# Designing an antibody Fv against a bacterial monooxygenase

The target is antibiotic biosynthesis monooxygenase from a Deltaproteobacteria bacterium.

Target sequence: MALTKIIIERKIKPGMENEFKRLMQEVLSRAVHSDGFISGETLQSVDDPTLYVTISQWKDISFWNDWVNSTERKKRQEEYERILSEPTRILALRYE

Starting Fv, numbered sequentially within VH and VL: VH: QVQLQQSGPGLVKPSQTLSLTCTVAGGSSSEDFYLYSWIRQPAGKGLEWIGRIGDDGRTKYNPSLKSRVTISVDTSKNQFSLRLSSVTAEDTAVYYCARISLNFFHPTYQLHVWGKGTTVTVSS VL: AIRMTQSPSSLSASVGDRVTITCQASQDIAFVLNWYQQKPGKAPKLLIYVASNLATGVPSRFSGSGFGTDFTFTISSLQPEDIATYYCQQQWDFPYTFGQGTKLEIK

Modelled complex:
């Protein structure tokens, strides 16, 4: 229906960068097989090295909702929470 | 410098199973997730995607071939394989293997490494 | 399966010419389209991924554009080594499908 871009901002506790990278690659290995997944990348803030932004693209918001509510993704969310200094912020966006 | 080395028979009789192997030579990164694909091309014709397998063993197959195709990966041998059962003359083609490297933090997608191709003839 | 239709099926052009090849998808595939070059007797080589991104090591004379159903591949100044067949491929939905190819010859 409508191409959807998901932006996830995460602030990582200092010293947890390697664990974060491991978790993100595990997410990629599962997301690449999910219905509606198109692409994903994670970028680090120039101004704040503990801030990471993941940008992913999905065929439609419904595929993102199915993924984010999946058992596998919920398990990863619990792991993220241990290494974050702030709550995760998520924006779901579409083209006009 | 990564290379894909293809092996397998070039001649197969009708109704038999075509079996091809692709071996990854050179470095693989523990930080990357790999997708492995098979593609074929009949002489003088276009390309047909057969399917793929990820490092995690999960597969996707072309529905037109799904009942006859199996793709597998053996990480201990750095190999991935294609089996295509019940072949006919319509399966005569050049068969290519390919590998795509994926990394969330370095999304330079497109290190598409292809094998040189294996010409397979199905002949009675 | 998503059908990919290329135009033209073949063309001849002179060195230095601007060459344009089009690809049309049978449904909306957003930007999830690749372009490949295949020289005689060789495996295909990725030139353009995700409609407009140049693959590593590919000369800047190659470019791509498009979104939705209509895509364009361009060689800004044709070189003798560009003799090949060019294929588009969608990766929006399984099975991943290729266009029928465009054979490019140099006069």
């Amino acid at each position: 229906m409508a191409l959807t871009k998901i932006i996830i901002e995460r602030k990582i506790k200092p010293g947890m960068e390697n664990e974060f990278k491991r978790l993100m690659q595990e997410v990629l290995s599962r997301a690449v097989h999910s219905d509606g997944f198109i692409s994903g990348e994670t970028l680090q803030s120039v101004d704040d090295p503990t801030l990471y932004v993941t940008i992913s693209q999905w065929k439609d918001i419904s595929f993102w909702n199915d993924w984010v509510n999946s058992t596998e993704r919920k398990k990863r969310q619990e792991e993220y929470e241990r290494i974050l200094s702030e709550p995760t912020r998520i924006l779901a966006l579409r083209y006009e | 410098q990564v290379q894909l080395q293809q092996s397998g028979p070039g001649l197969v009789k009708p109704s038999q199973t075509l079996s091809l192997t692709c071996t990854v030579a050179g470095g693989s990164s523990s930080e990357d997730f790999y997708l492995y694909s098979w593609i074929r091309q009949p002489a003088g014709k276009g390309l047909e995607w057969i399917g793929r397998i990820g490092d995690d063993g999960r597969t996707k197959y072309n529905p037109s071939l799904k009942s006859r195709v199996t793709i597998s990966v053996d990480t201990s041998k750095n190999q991935f394989s294609l089996r295509l059962s019940s072949v006919t003359a319509e399966d005569t083609a050049v068969y290519y293997c390919a590998r795509i490297s994926l990394n969330f933090f370095h999304p330079t997608y497109q290190l598409h490494v292809w094998g040189k191709g294996t010409t397979v003839t199905v002949s009675s | 399966a998503i059908r990919m239709t290329q135009s033209p099926s073949s063309l001849s052009a002179s060195v230095g010419d601007r060459v344009t090849i089009t690809c049309q998808a049978s449904q909306d595939i957003a930007f999830v389209l690749n372009w490949y070059q295949q020289k005689p007797g060789k495996a295909p080589k990725l030139l353009i991924y995700v409609a407009s991104n140049l693959a590593t090591g590919v000369p800047s004379r190659f470019s791509g554009s498009g979104f939705g159903t209509d895509f364009t591949f361009t060689i800004s100044s044709l070189q003798p080594e560009d003799i090949a067949t060019y294929y588009c491929q969608q990766q929006w939905d399984f099975p991943y499908t290729f266009g029928q190819g465009t054979k490019l010859e140099i006069k």

Every structure and binding effect described here is a computational prediction, not a measurement.

## The heavy- and light-chain loops

The first mutant, VH D32T, scores below the starting design. Both aspartate and threonine only graze target Q25 from this CDR-H1 position, so the contacts do not explain the drop.

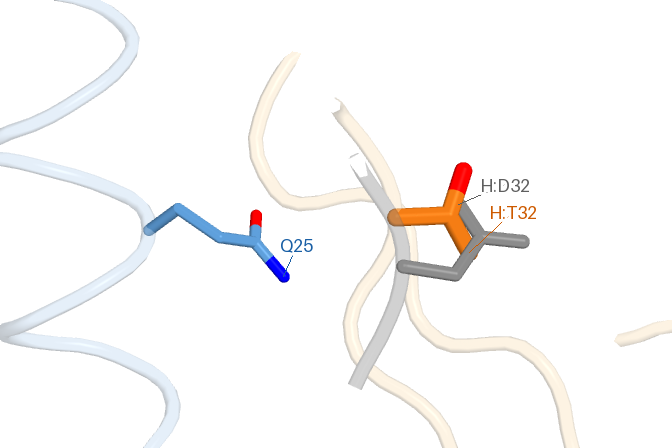
VH D32T beside target Q25, with the old side chain in gray, the new one in orange and target residues in blue. The close-ups each come from a single predicted structure, whose polar contacts are dashed; the description keeps to bonds found in a majority of the models.

VH F33L with VH L35M is expected to reduce affinity. Leucine extends position 33's packing from target S29 to L28 and V32, and methionine at 35 reaches target H33 as well as V32. However, VH R52 loses its hydrogen bond to the target V32 backbone, and VH F104 loses its packing on target M24 and its backbone bond to Q25. These losses may outweigh the extra packing.

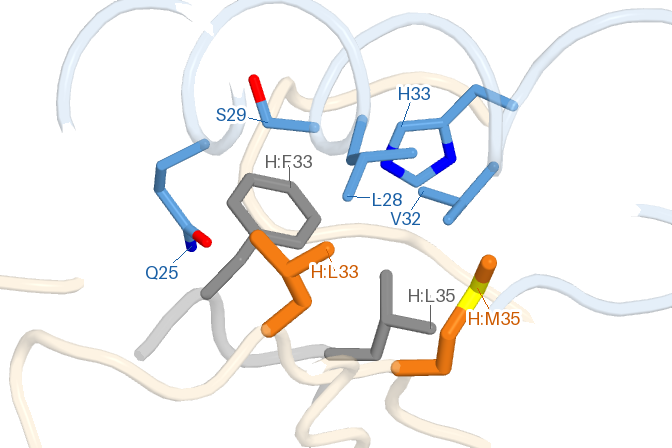
VH F33L and L35M with target Q25, L28, S29, V32 and H33.

With VH N103S and VL F31Q, the modelled interaction gets weaker. Position 103 in CDR-H3 makes little contact either way. VL F31 in CDR-L1 rests on target L3 and Q57, which the polar glutamine merely brushes, and VH F104 again loses its bond to target Q25. Either mutation could be responsible.

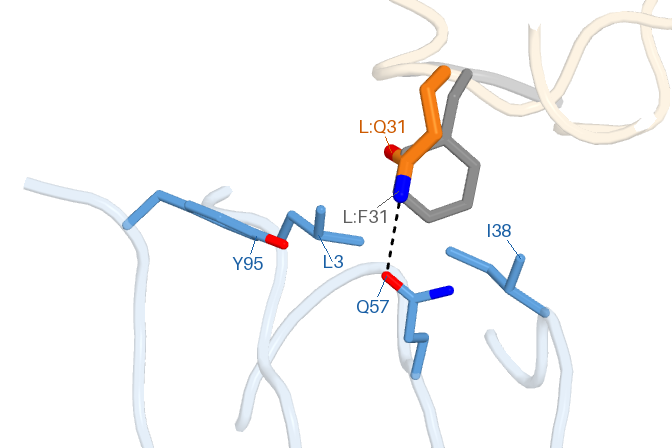
VL F31Q with target L3, I38, Q57 and Y95.

VH Y109S scores about level with the starting design. This CDR-H3 tyrosine only skims target S39 and G40, and serine makes no lasting contact, so the ring appears to contribute little here.

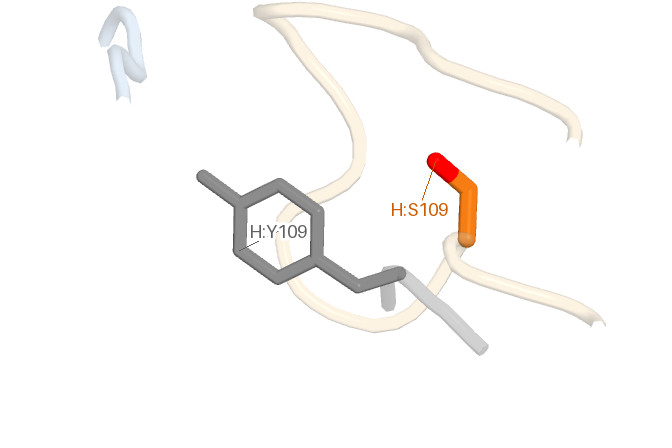
VH Y109S, with the old binder laid onto the new pose and no target residue close enough to draw.

VH R52K with VH N103S underperforms in silico. In CDR-H2, arginine hydrogen-bonds to the target V32 backbone. Lysine keeps the charge but is shorter and loses the bond. Serine 103 remains peripheral, though VH F104's bond to target Q25 disappears, as in the other mutant containing N103S.

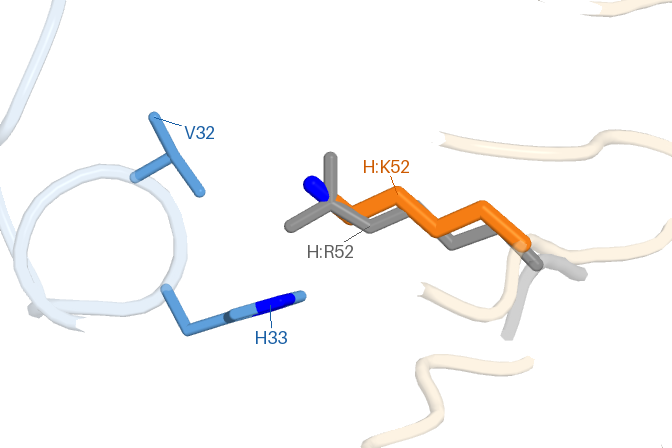
VH R52K with target V32 and H33.

For VL V32L with VL W92Q, the modelled interaction is far weaker. Beforehand, VL V32 lightly touches target I38, while VL W92 in CDR-L3 packs on target I38 and K59 and makes a backbone hydrogen bond to K59. Losing that broad ring is a plausible cause, but the mutant has no reliable pose from which to read new contacts.

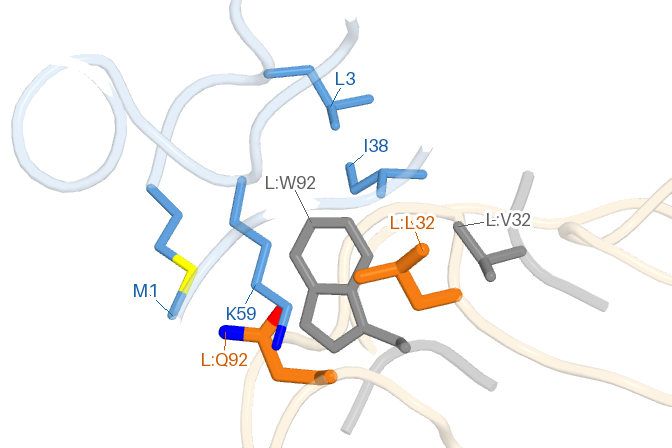
VL W92Q and V32L with target M1, L3, I38 and K59.

VH F104Y with VL F31R scores below the starting design. VH F104 lies across target M24, L28, G40 and E41. Tyrosine shifts toward target K21, M24 and Q25, keeping the backbone pairing with T42 but losing the bond to Q25. VL R31 trades packing on target L3 and Q57 for a hydrogen bond to Y95, which may be a poor exchange.

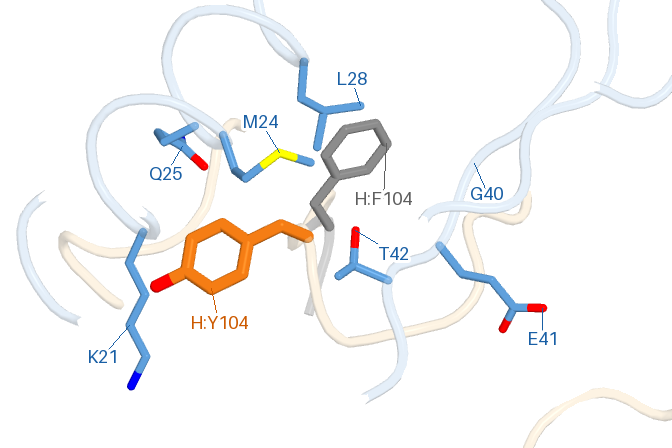
VH F104Y with target K21, M24, Q25, L28, G40, E41 and T42.

## Around the target helix carrying S29 and H33

Combining VH D32Q and VH L35I is expected to reduce affinity. Position 32 still grazes target Q25, and position 35 still packs on target V32. The visible loss is next door, where VH E31 gives up its backbone hydrogen bond to target Q25, suggesting a small shift of CDR-H1.

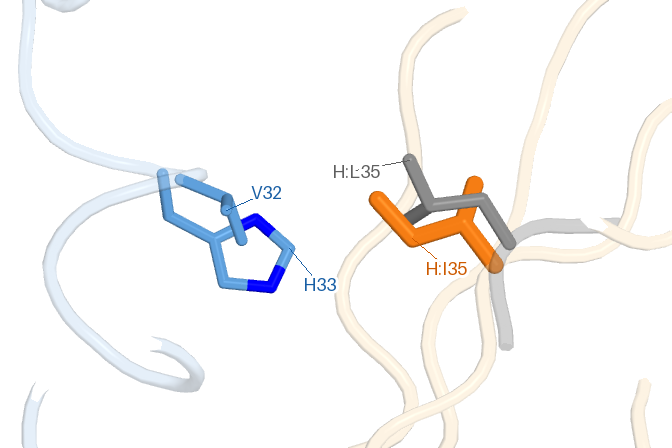
VH L35I with target V32 and H33.

VH F33Y with VL A30Y outperforms the starting design in silico, and both mutations are carried forward in the current lead. VH Y33 keeps the packing on target S29, adds V32 and, now bearing a hydroxyl, hydrogen-bonds to target H33. Where VL A30 hardly reached target L3, tyrosine packs on A2 and L3 and hydrogen-bonds to the L3 backbone. VL F31 and framework residue VL F67 also settle against target Y95, although F67 leaves L3. Both tyrosines combine packing with polar contact, and their contributions cannot be separated.

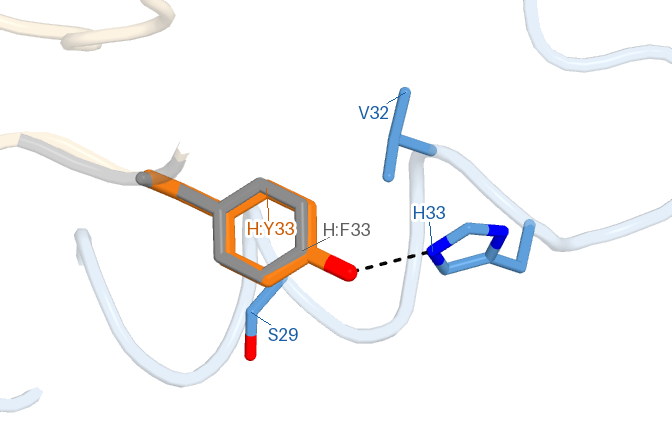
VH F33Y with target S29, V32 and H33.

VH D56R makes the modelled interaction stronger and joins the current lead. In the preceding lead, this CDR-H2 aspartate forms a salt bridge with target R30. Arginine puts a like charge there, but it hydrogen-bonds to target S29, and VH Y33 gains packing on target H33. The improved fit seems to outweigh the repulsion, perhaps because exposed salt bridges are often worth little in water.

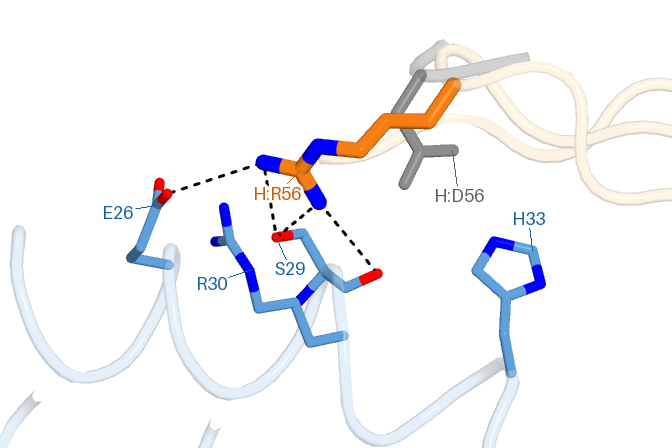
VH D56R with target E26, S29, R30 and H33.

## CDR-H3 and the light-chain patch

VH L35F with VH F104I scores far below the current lead. Phenylalanine 35 gains packing on target H33. Isoleucine 104 packs on target Q25 and L28 but loses the backbone bonds to Q25 and T42, and VH E31 and L102 also lose their bonds to target Q25. A side chain that branches next to the backbone may distort CDR-H3, though the bulkier residue 35 could contribute too.

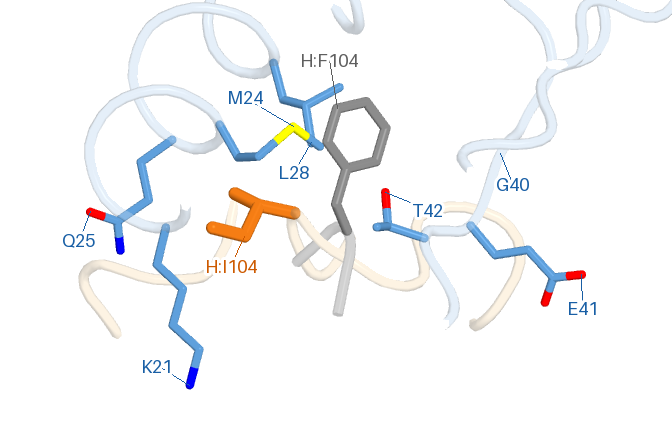
VH F104I with target K21, M24, Q25, L28, G40, E41 and T42.

VH F104A with VL Q91W is expected to enhance affinity, and this mutant becomes the current lead. Alanine gives up target G40 and E41 but still packs on M24 and L28 and keeps the backbone bonds to Q25 and T42. In CDR-L3, tryptophan 91 packs on target I38, where glutamine had no stable contact. The gain may come from either mutation, but comparing tyrosine, isoleucine and alanine suggests that backbone placement at VH 104 matters more than bulk.

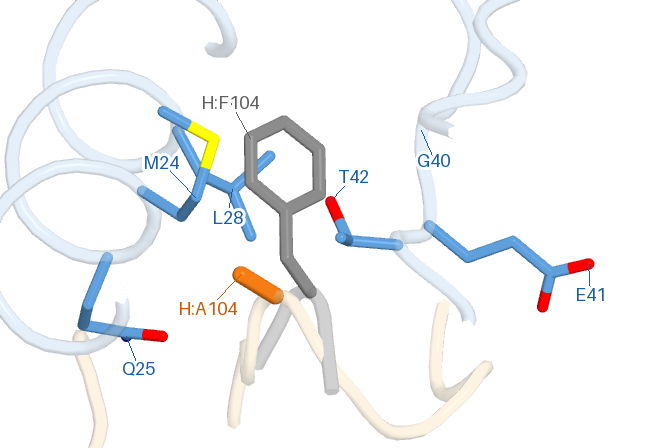
VH F104A with target M24, Q25, L28, G40, E41 and T42.

The modelled interaction gets much weaker with VH P107L and VL Y30D. Position 107 only brushes target E41 either way, although replacing proline may loosen CDR-H3. Aspartate 30 loses the tyrosine's packing on target A2, L3 and Y95 and its bond to the L3 backbone, and VL F31 also slips off L3. A small charged side chain probably suits this largely hydrophobic patch poorly.

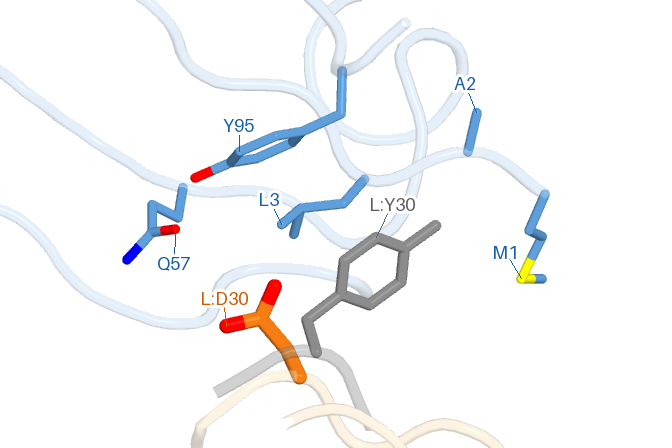
VL Y30D with target M1, A2, L3, Q57 and Y95.

## The heavy-chain rim and its neighbours

VH D32G with VL F94H underperforms the current lead in silico. Neither new residue contacts the target steadily, and the old ones did little directly. Yet VH E31 loses its bond to target Q25, and VH Y33 moves toward Q25, giving up packing on target V32 and its bond to H33. Aspartate 32 may help shape CDR-H1, since every mutant replacing it scores lower.

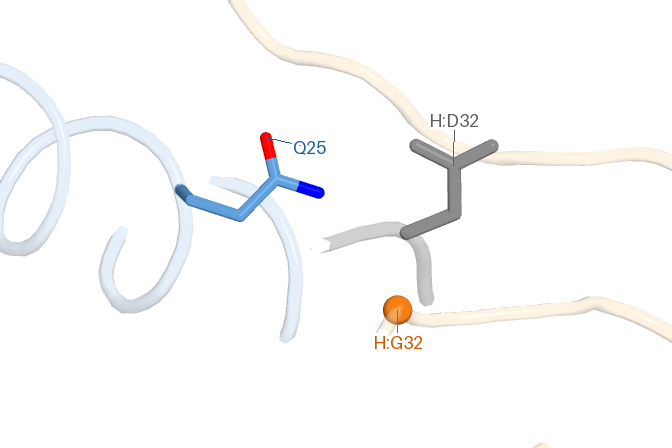
VH D32G beside target Q25.

Predicted affinity is essentially unchanged by VH K60R with VH Y109F, so neither is kept. Arginine 60 in CDR-H2 forms a salt bridge with target D35, which lysine scarcely reached. Meanwhile position 109 loses its packing on target S39, and VH R52 loses its bond to the target V32 backbone. Gains and losses may cancel.

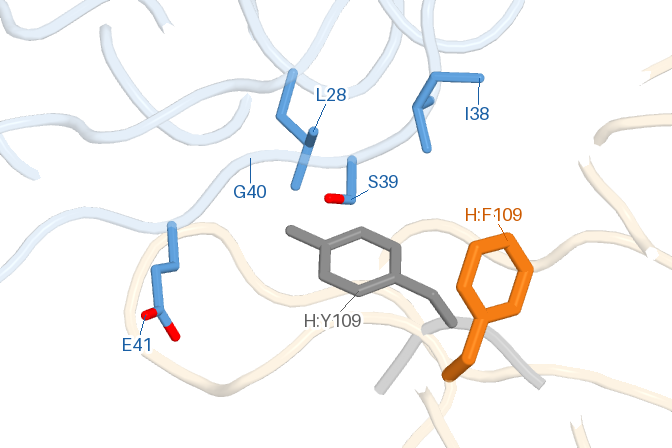
VH Y109F with target L28, I38, S39, G40 and E41.

VH Y33H with VH L102V scores well below the current lead, a large drop. The shorter histidine stays on target S29 and bonds to the Q25 backbone, but no longer reaches target V32 or H33. Valine 102 packs on target L28 and V32 without leucine's backbone bond to Q25. VH R52 and R56 also lose their bonds to the target backbone, suggesting that the heavy chain sits less well along this helix.

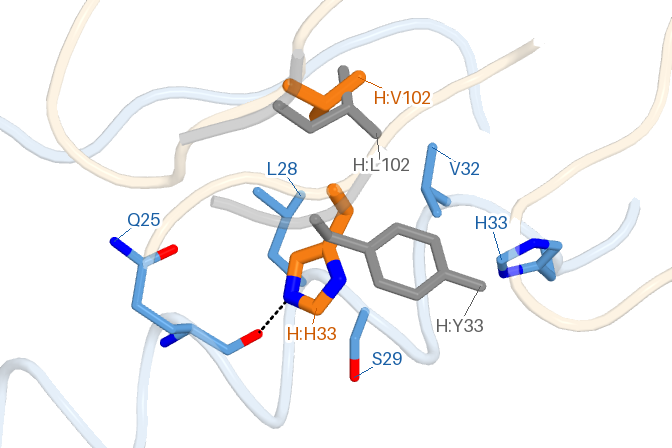
VH Y33H and L102V with target Q25, L28, S29, V32 and H33.

## What the target wants from a binder

The best design carries VH F33Y, D56R and F104A with VL A30Y and Q91W. It scores far above the starting design, and its interface is predicted with confidence.

Final sequence: VH: QVQLQQSGPGLVKPSQTLSLTCTVAGGSSSEDYYLYSWIRQPAGKGLEWIGRIGDRGRTKYNPSLKSRVTISVDTSKNQFSLRLSSVTAEDTAVYYCARISLNAFHPTYQLHVWGKGTTVTVSS VL: AIRMTQSPSSLSASVGDRVTITCQASQDIYFVLNWYQQKPGKAPKLLIYVASNLATGVPSRFSGSGFGTDFTFTISSLQPEDIATYYCQQWWDFPYTFGQGTKLEIK

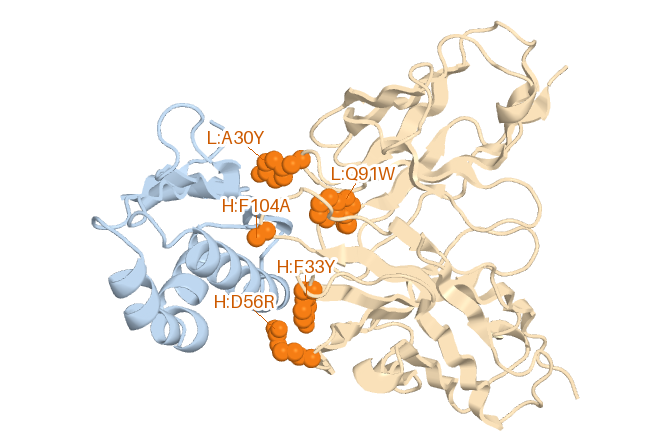
The final complex, with the target in pale blue, the binder in pale orange and side chains that differ from the start as orange spheres.

Along the target helix from Q25 to H33, the predictions favor side chains that both pack and hydrogen-bond. Tyrosine at VH 33 reaches target S29, V32 and H33, while arginines at VH 52 and 56 bond to target V32 and S29. Aspartate at VH 32 and leucine at VH 35 are best left alone.

In CDR-H3, the predictions favor intact backbone bonds, from VH L102 to target Q25 and from VH 104 to target Q25 and T42. Alanine suffices at 104, at least alongside VL W91. VH F105, never varied, packs among target F20, K21, M24, T42 and Y52, whereas VH 109 tolerates change.

On the light chain, the predictions favor aromatic rings: VL Y30 and F31 over target L3 and Y95, and VL W91 and W92 against target I38, with VL D93 forming a salt bridge to target K59.

They argue against replacing VL Y30, F31 or W92 with non-aromatic polar residues, shortening VH Y33 or R52, and disturbing the backbone bonds to target Q25, although most of this evidence comes from paired mutations. Charge pairing alone is a poor guide to predicted affinity on this surface.